Designing a minibinder against a Balneolaceae penicillinase repressor

A phenylalanine on one helix of this penicillinase repressor stands out in the binding site, its ring touched by both helices of a 75-residue minibinder. The structures here are computed, and each answer labelled Prediction reflects how a structure prediction model sees the interface rather than anything measured in a laboratory.

Target sequence: MKLSKSEEQLMQYIWKRKKAFMNELLEMYPEPKPANTTVATLLKRMKDKGYIDYEQMGRSRRYYPTVKKSDYFSRHLKGLIRKYFDDSPSTFASFFTRETDLTEDQLKELQDIVEQELERRKK

Starting binder: SDEIEKLRRKIKPVLILIAIAAVAVLIIMRKIEDGGDDEEAEEILDKAFDEFLPARRILEELEEKEEKLKKEENQ

Structure prediction before any mutation:
Amino acid sequence: MKLSKSEEQLMQYIWKRKKAFMNELLEMYPEPKPANTTVATLLKRMKDKGYIDYEQMGRSRRYYPTVKKSDYFSRHLKGLIRKYFDDSPSTFASFFTRETDLTEDQLKELQDIVEQELERRKK
Amino acid sequence: SDEIEKLRRKIKPVLILIAIAAVAVLIIMRKIEDGGDDEEAEEILDKAFDEFLPARRILEELEEKEEKLKKEENQ
Repeated sequence: MKLSKSEEQLMQYIWKRKKAFMNELLEMYPEPKPANTTVATLLKRMKDKGYIDYEQMGRSRRYYPTVKKSDYFSRHLKGLIRKYFDDSPSTFASFFTRETDLTEDQLKELQDIVEQELERRKK
Repeated sequence: SDEIEKLRRKIKPVLILIAIAAVAVLIIMRKIEDGGDDEEAEEILDKAFDEFLPARRILEELEEKEEKLKKEENQ
């Protein structure tokens, strides 16, 4: 399941901290800060979706990611290529080349990188 | 409909932004994979992720608007 905008913001804080208690996560929000109960609800949803877990440390929970930031990126890149580029790394690379001034050699290198990343996700 | 087509025209510029950020992430990930531990490269990777994620959220907002308009057209 996808993260909401609010969940993704909190997820970015968790990736940055690697392990964090709720009060540490709250400190990362700009003013005005969300209510504690709002953040608790987001954390529960994110855990139910399989993005985070926690260690119980006495009365406090220390949250950590169970999905790497790079894997999250790769899932979204794969979805983007599937939806907008005919599930084709070469179509994606050609689009990027048309919108930038890449040489043909740079295009081939980009195609290899994209294909390699998508093959990593095949399983 | 005209509104859906107008919305679809907004998608291309956002796709360009996402593609630029995505390519940056891919290149940096490859360098880290090739070079092992590099604290500077990891900081640059985090910055590239921070460019990618907001651009992707903009695309998601456009997709949500498109889906909503399609439902209104279908009743």

That phenylalanine is the target's F73. The binder's first helix also lies along target L80, Y84, F92, F95 and F96, while its second forms salt bridges with target residues including K5, E8 and K83. Every edit is to the binder, and each variant is built from and compared with the current lead, initially the starting design.

What happens with A19S in the first helix and L53F in the second?

Prediction: The variant ranks higher and becomes the current lead. S19 keeps alanine's contact with target F92 but loses F95. Where L53 touched target Q12 and Y72, F53 meets K69, Y72 and F73, plausibly gaining from packing among aromatic rings. Binder I18 and I20 also pick up target L80 and T100, respectively. Neither edit can be credited alone.

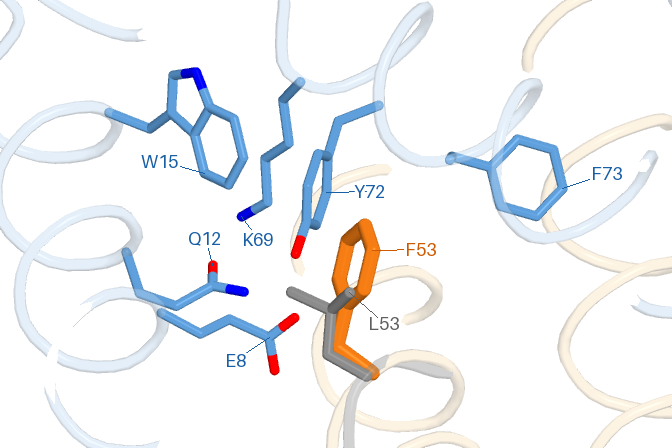
L53F near target K69, Y72 and F73, with the old side chain gray, the new one orange and target residues blue. Only one of the repeated predictions is pictured each time, with dashes for its possible hydrogen bonds; the text follows the consensus of the predictions, so the two can differ.

How does the design respond to L26F with F53M?

Prediction: It ranks far lower. In the first helix, F26 retains target F73 and I113 but loses leucine's contacts with L77 and E117. M53 keeps target Y72 and touches E8, giving up K69 and F73. A rigid ring may fit poorly at 26, or flexible methionine may be a poor replacement for the flat surface at 53.

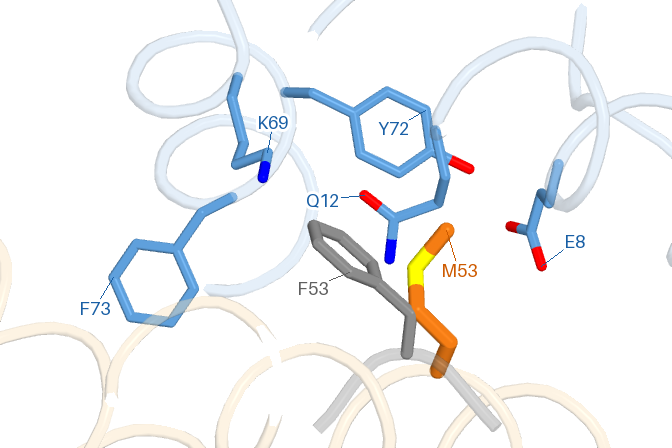
F53M with target E8, K69, Y72 and F73.

What about F53Y together with E63D, both in the second helix?

Prediction: Predicted binding is greatly reduced. Like methionine, Y53 trades target K69 and F73 for E8, perhaps because its hydroxyl needs a more polar setting. The shorter D63 preserves the salt bridge to target K83 but loses both packing and a hydrogen bond with Y84. Binder I11 also loses target Y84, and binder L15 loses target L80.

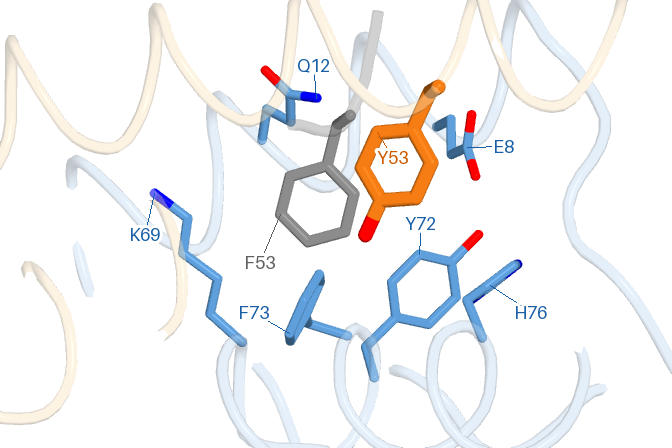
F53Y beside target E8, K69, Y72 and F73.

How do the charge-preserving edits R57K and E60D fare?

Prediction: This variant scores below the current lead. In the second helix, K57 maintains the salt bridge to target E8 but no longer rests against K5, while D60 gains a bridge to target K2. Binder R56 now sits close to that same positive lysine, and the first helix sheds contacts with target L80, F95 and T100. Repulsion and looser packing may outweigh the new bridge.

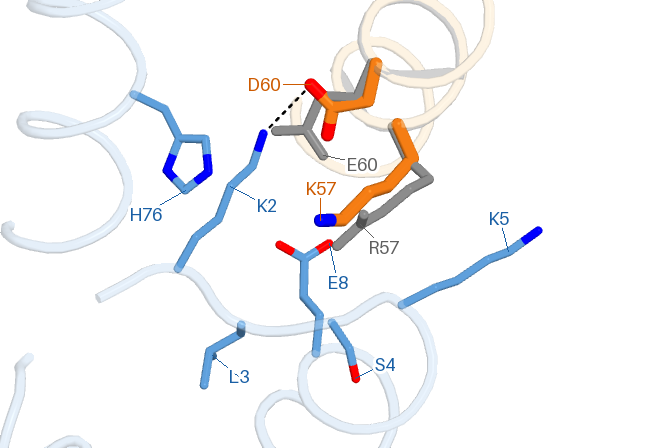
R57K and E60D near target K2, K5, E8 and H76.

What follows from combining I20L and F52V?

Prediction: The pair is predicted to be strongly deleterious. In the current lead, binder I20 lies against target F96 and T100, and binder F52 against target F73 and H76. The variant cannot be placed with confidence, so its contacts are unknown. Valine may be too small to replace the ring, though altered branching at 20 could also matter.

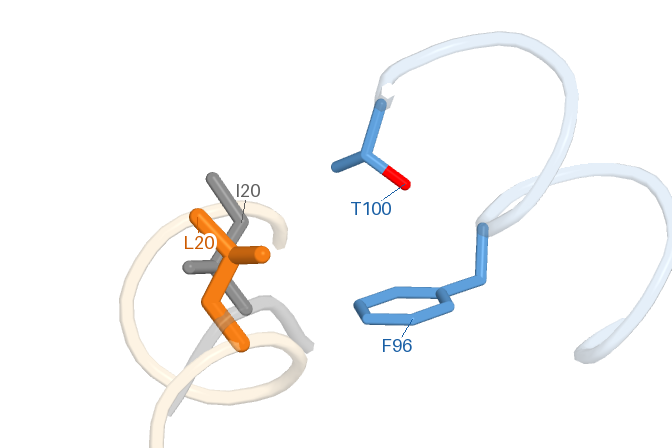
I20L with target F96 and T100.

Does anything change with E33N and R57Q?

Prediction: Predicted binding is essentially unchanged, and the current lead stays. Binder E33, late in the first helix, only grazed target R120, and N33 has no consistent partner. Q57 replaces the salt bridge to target E8 with a hydrogen bond, while binder M29 gains target E117. A positive charge at 57 therefore seems dispensable in this setting.

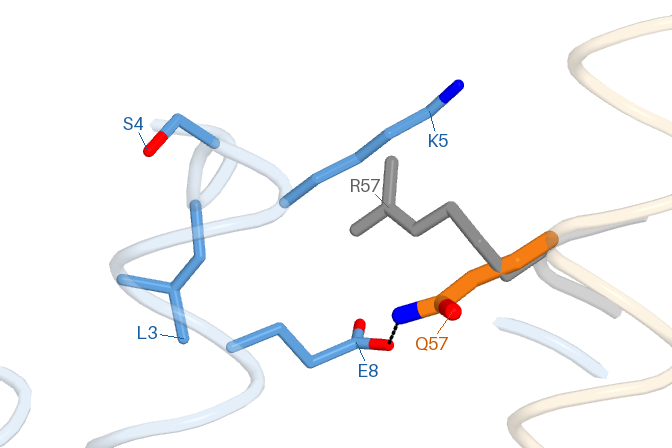
R57Q beside target K5 and E8.

Where does a variant carrying F52H and F53T rank?

Prediction: It ranks far worse. The neighboring binder phenylalanines had together covered target K69, Y72, F73 and H76, and no reliable arrangement of the complex emerges after the edits. Histidine and threonine are smaller and more polar, so they probably offer too little nonpolar surface for this largely aromatic patch.

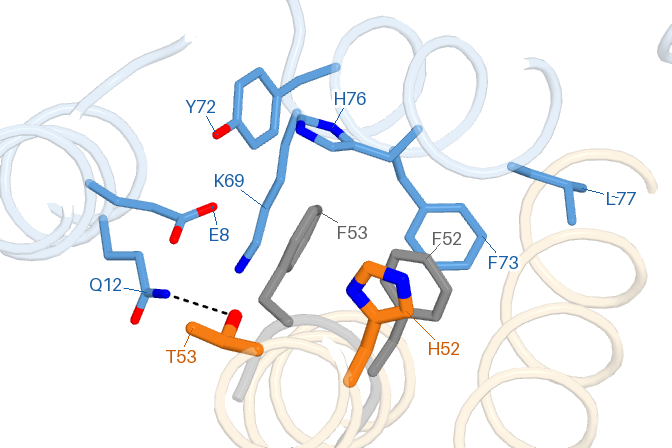
F52H and F53T among target K69, Y72, F73 and H76.

What is the effect of I18L and M29L in the first helix?

Prediction: The variant scores far below the current lead. Yet L18 still touches target L80, and L29 still touches target S70 and F73. Elsewhere, binder S19 gains target F95, and binder E61 loses its salt bridge to target K5. These modest contact changes do not explain so large a drop.

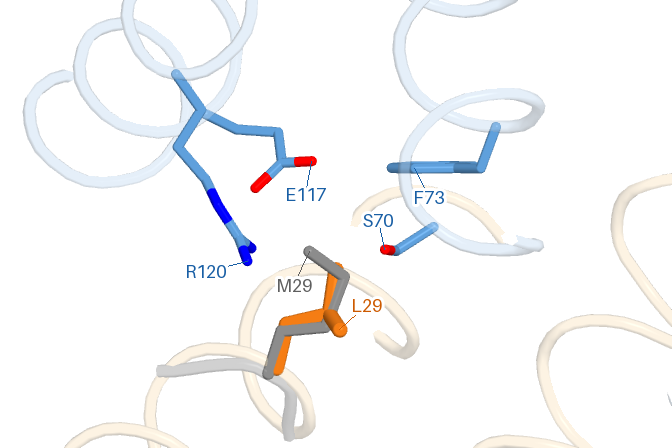
M29L near target S70, F73, E117 and R120.

How does K31L paired with R56V compare?

Prediction: Predicted binding is improved, and this variant becomes the current lead. Position 31, in the first helix, makes no lasting target contact as either lysine or leucine. In the second helix, R56 lay against target H76, which V56 only brushes. Binder F53 now reaches that histidine, while binder M29 loses target S70. A smaller residue at 56 may let the ring settle closer, but the two edits' contributions cannot be separated.

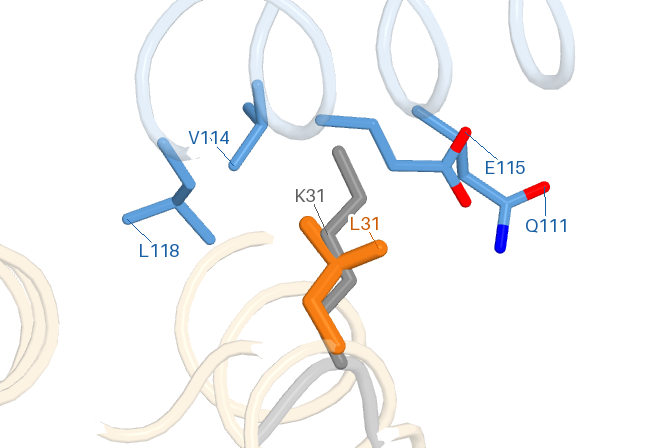
K31L, with the old binder laid onto the new pose, near target Q111, V114, E115 and L118.

What do I16V and K68E do?

Prediction: Together they are predicted to be neutral and are not carried forward. Although one carbon smaller, V16 in the first helix keeps isoleucine's contacts with target F95 and E99. The charge reversal at 68, late in the second helix, involves no stable target contact. Binder M29 loses target F73 without evident cost.

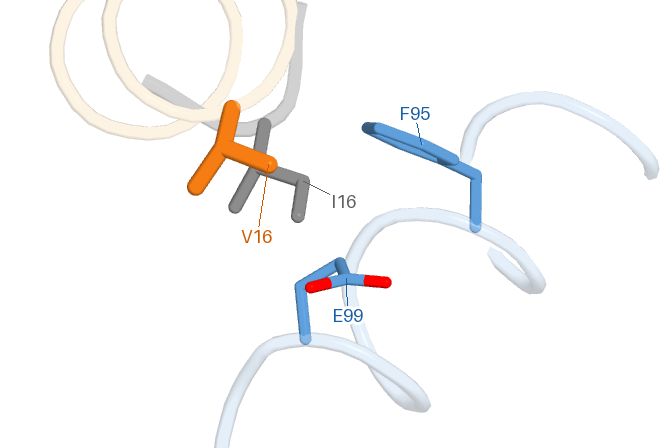
I16V against target F95 and E99.

And if the second helix takes I44Y and F52L?

Prediction: The design ranks much lower. Binder I44 had no regular target partner, whereas binder F52 engaged target F73 and H76. The new pose is too uncertain to interpret. Valine, histidine and leucine at 52 have all accompanied this result, suggesting that the phenyl ring matters, although each came with another edit.

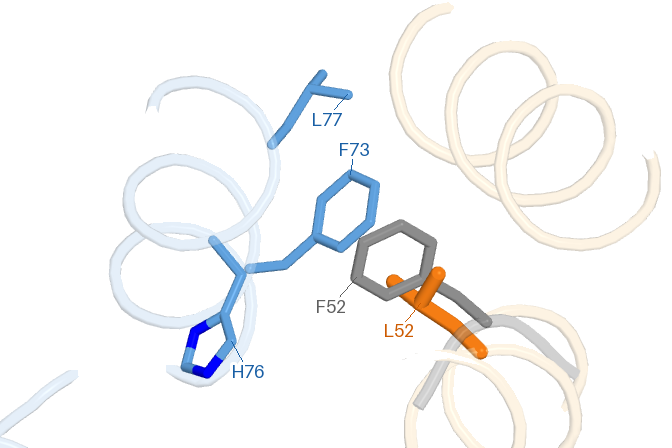
F52L with target F73, H76 and L77.

What comes of introducing two amides, F49Q and D50N?

Prediction: Predicted binding is reduced. F49, in the second helix, spanned target K69, S70 and F73, but Q49 retains only K69. Position 50 stays marginal, with aspartate skimming target K69 and asparagine skimming Q12 as well. Binder I11 also loses target Y84. The missing ring contact with target F73 is a plausible cause.

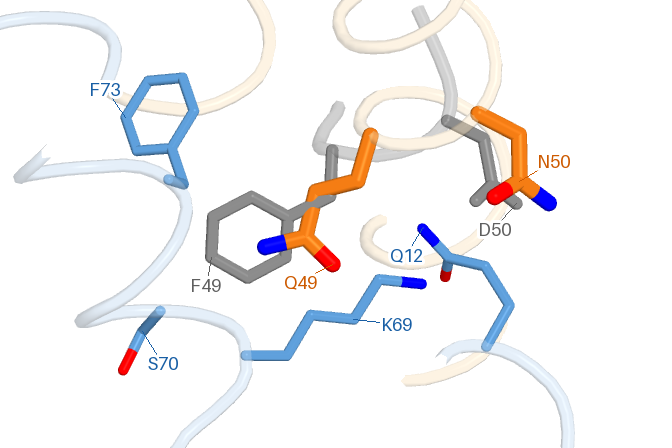
F49Q and D50N near target Q12, K69, S70 and F73.

How does I16V behave alongside G35N?

Prediction: The variant ranks about level with the current lead, which is retained. V16 again meets target F95 and E99, and position 35, in the binder's loop, has no persistent target contact before or after. Either of these branched hydrophobic side chains appears adequate at 16.

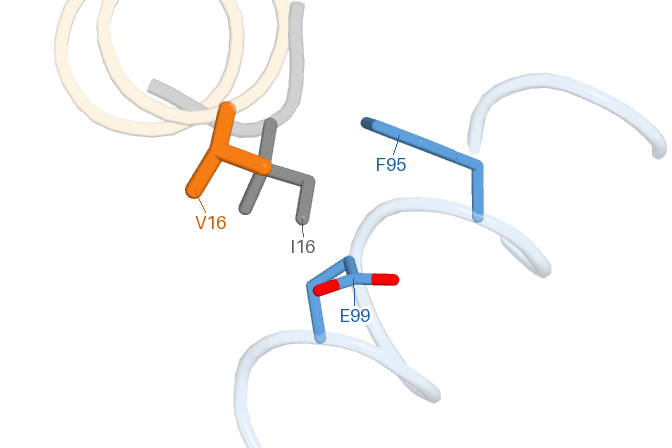
I16V beside target F95 and E99.

What results from L26P with F49Y?

Prediction: This combination ranks far worse. Binder L26 nestled against target F73 and L77, whereas P26 hardly reaches F73. Proline also lacks the backbone hydrogen bond donor a helix uses, so it may distort the first helix. Y49 holds target K69 and F73 but loses S70. Binder M29 loses target F73, although binder I27 gains target I113.

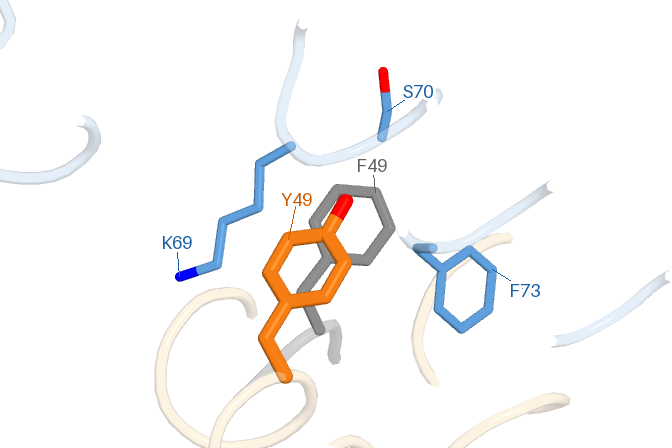
F49Y with target K69, S70 and F73.

What if M29K accompanies V56R, which restores the original arginine?

Prediction: The variant ranks lower. K29 exchanges methionine's packing against target F73 for a salt bridge with E117. R56 regains target H76 as binder F53 loses it, consistent with the two competing for that histidine. Binder E60 also loses its bridge to target K2. Either edit could account for the decline.

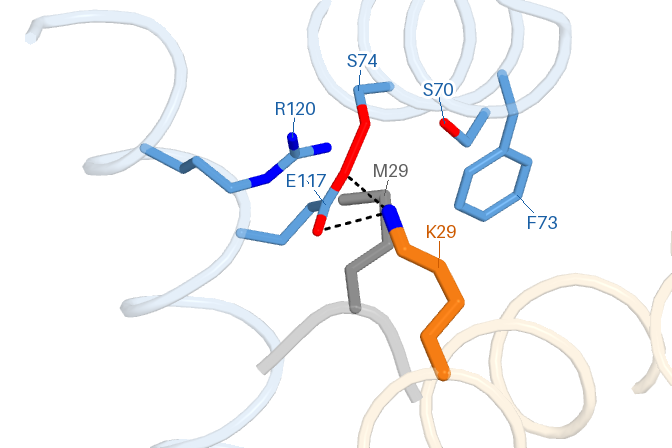
M29K near target S70, F73 and E117.

Does shortening two acidic side chains, E40D and E60D, matter?

Prediction: The ranking is about the same, so neither edit is kept. Position 40, early in the second helix, lacks a steady target partner in both forms. Binder E60 formed a salt bridge with target K2, which D60 only just reaches, suggesting that this bridge is not essential. Binder S19 and M29 regain target F95 and S70, respectively.

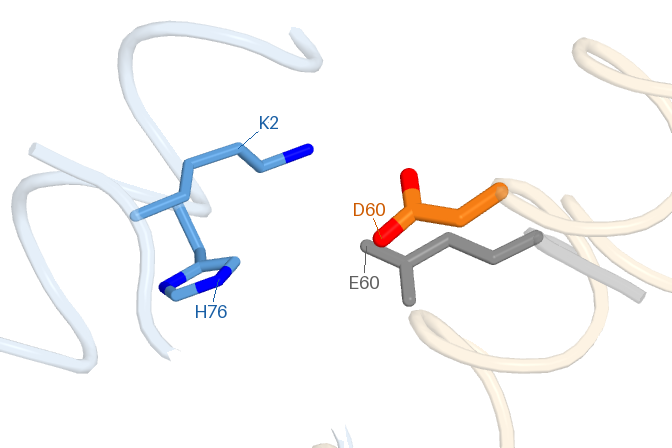
E60D with target K2 and H76.

The best design overall carries A19S, K31L, L53F and R56V. It ranks far higher than the starting binder, and its interface is predicted with confidence.

Final binder: SDEIEKLRRKIKPVLILISIAAVAVLIIMRLIEDGGDDEEAEEILDKAFDEFFPAVRILEELEEKEEKLKKEENQ

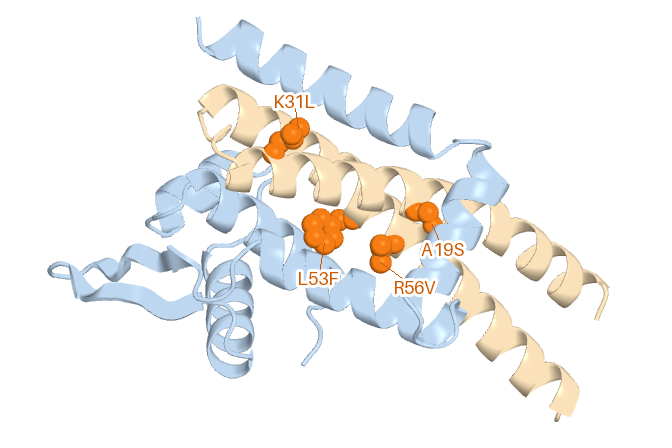
The whole final complex, with the target pale blue, the binder pale orange and side chains that differ from the start shown as orange spheres.

What does this target want from a binder?

The predictions favor phenylalanines at binder positions 49, 52 and 53, gathered around target F73 and extending to K69, Y72 and H76. Binder A22, V25, L26 and M29 complete that patch. Earlier in the first helix, the favored design sets hydrophobic I11, L15, I16, I18, I20 and V23, with a small S19, along target L80, Y84, F92, F95 and F96. Valine serves about equally well at 16, and valine at 56 is favored in combination with leucine at 31.

Among the polar contacts, glutamate at binder position 63 reaches both target K83 and Y84, while the salt bridges from binder positions 57 and 60 appear more negotiable. Because edits came in pairs, individual preferences remain inferences. The predictions argue against replacing the three phenylalanines, placing proline or a bulky ring at 26, or trading packing at 29 for a charge. Even the conservative pairs I18L with M29L and R57K with E60D reduce predicted binding, so chemical similarity alone is an unreliable guide here.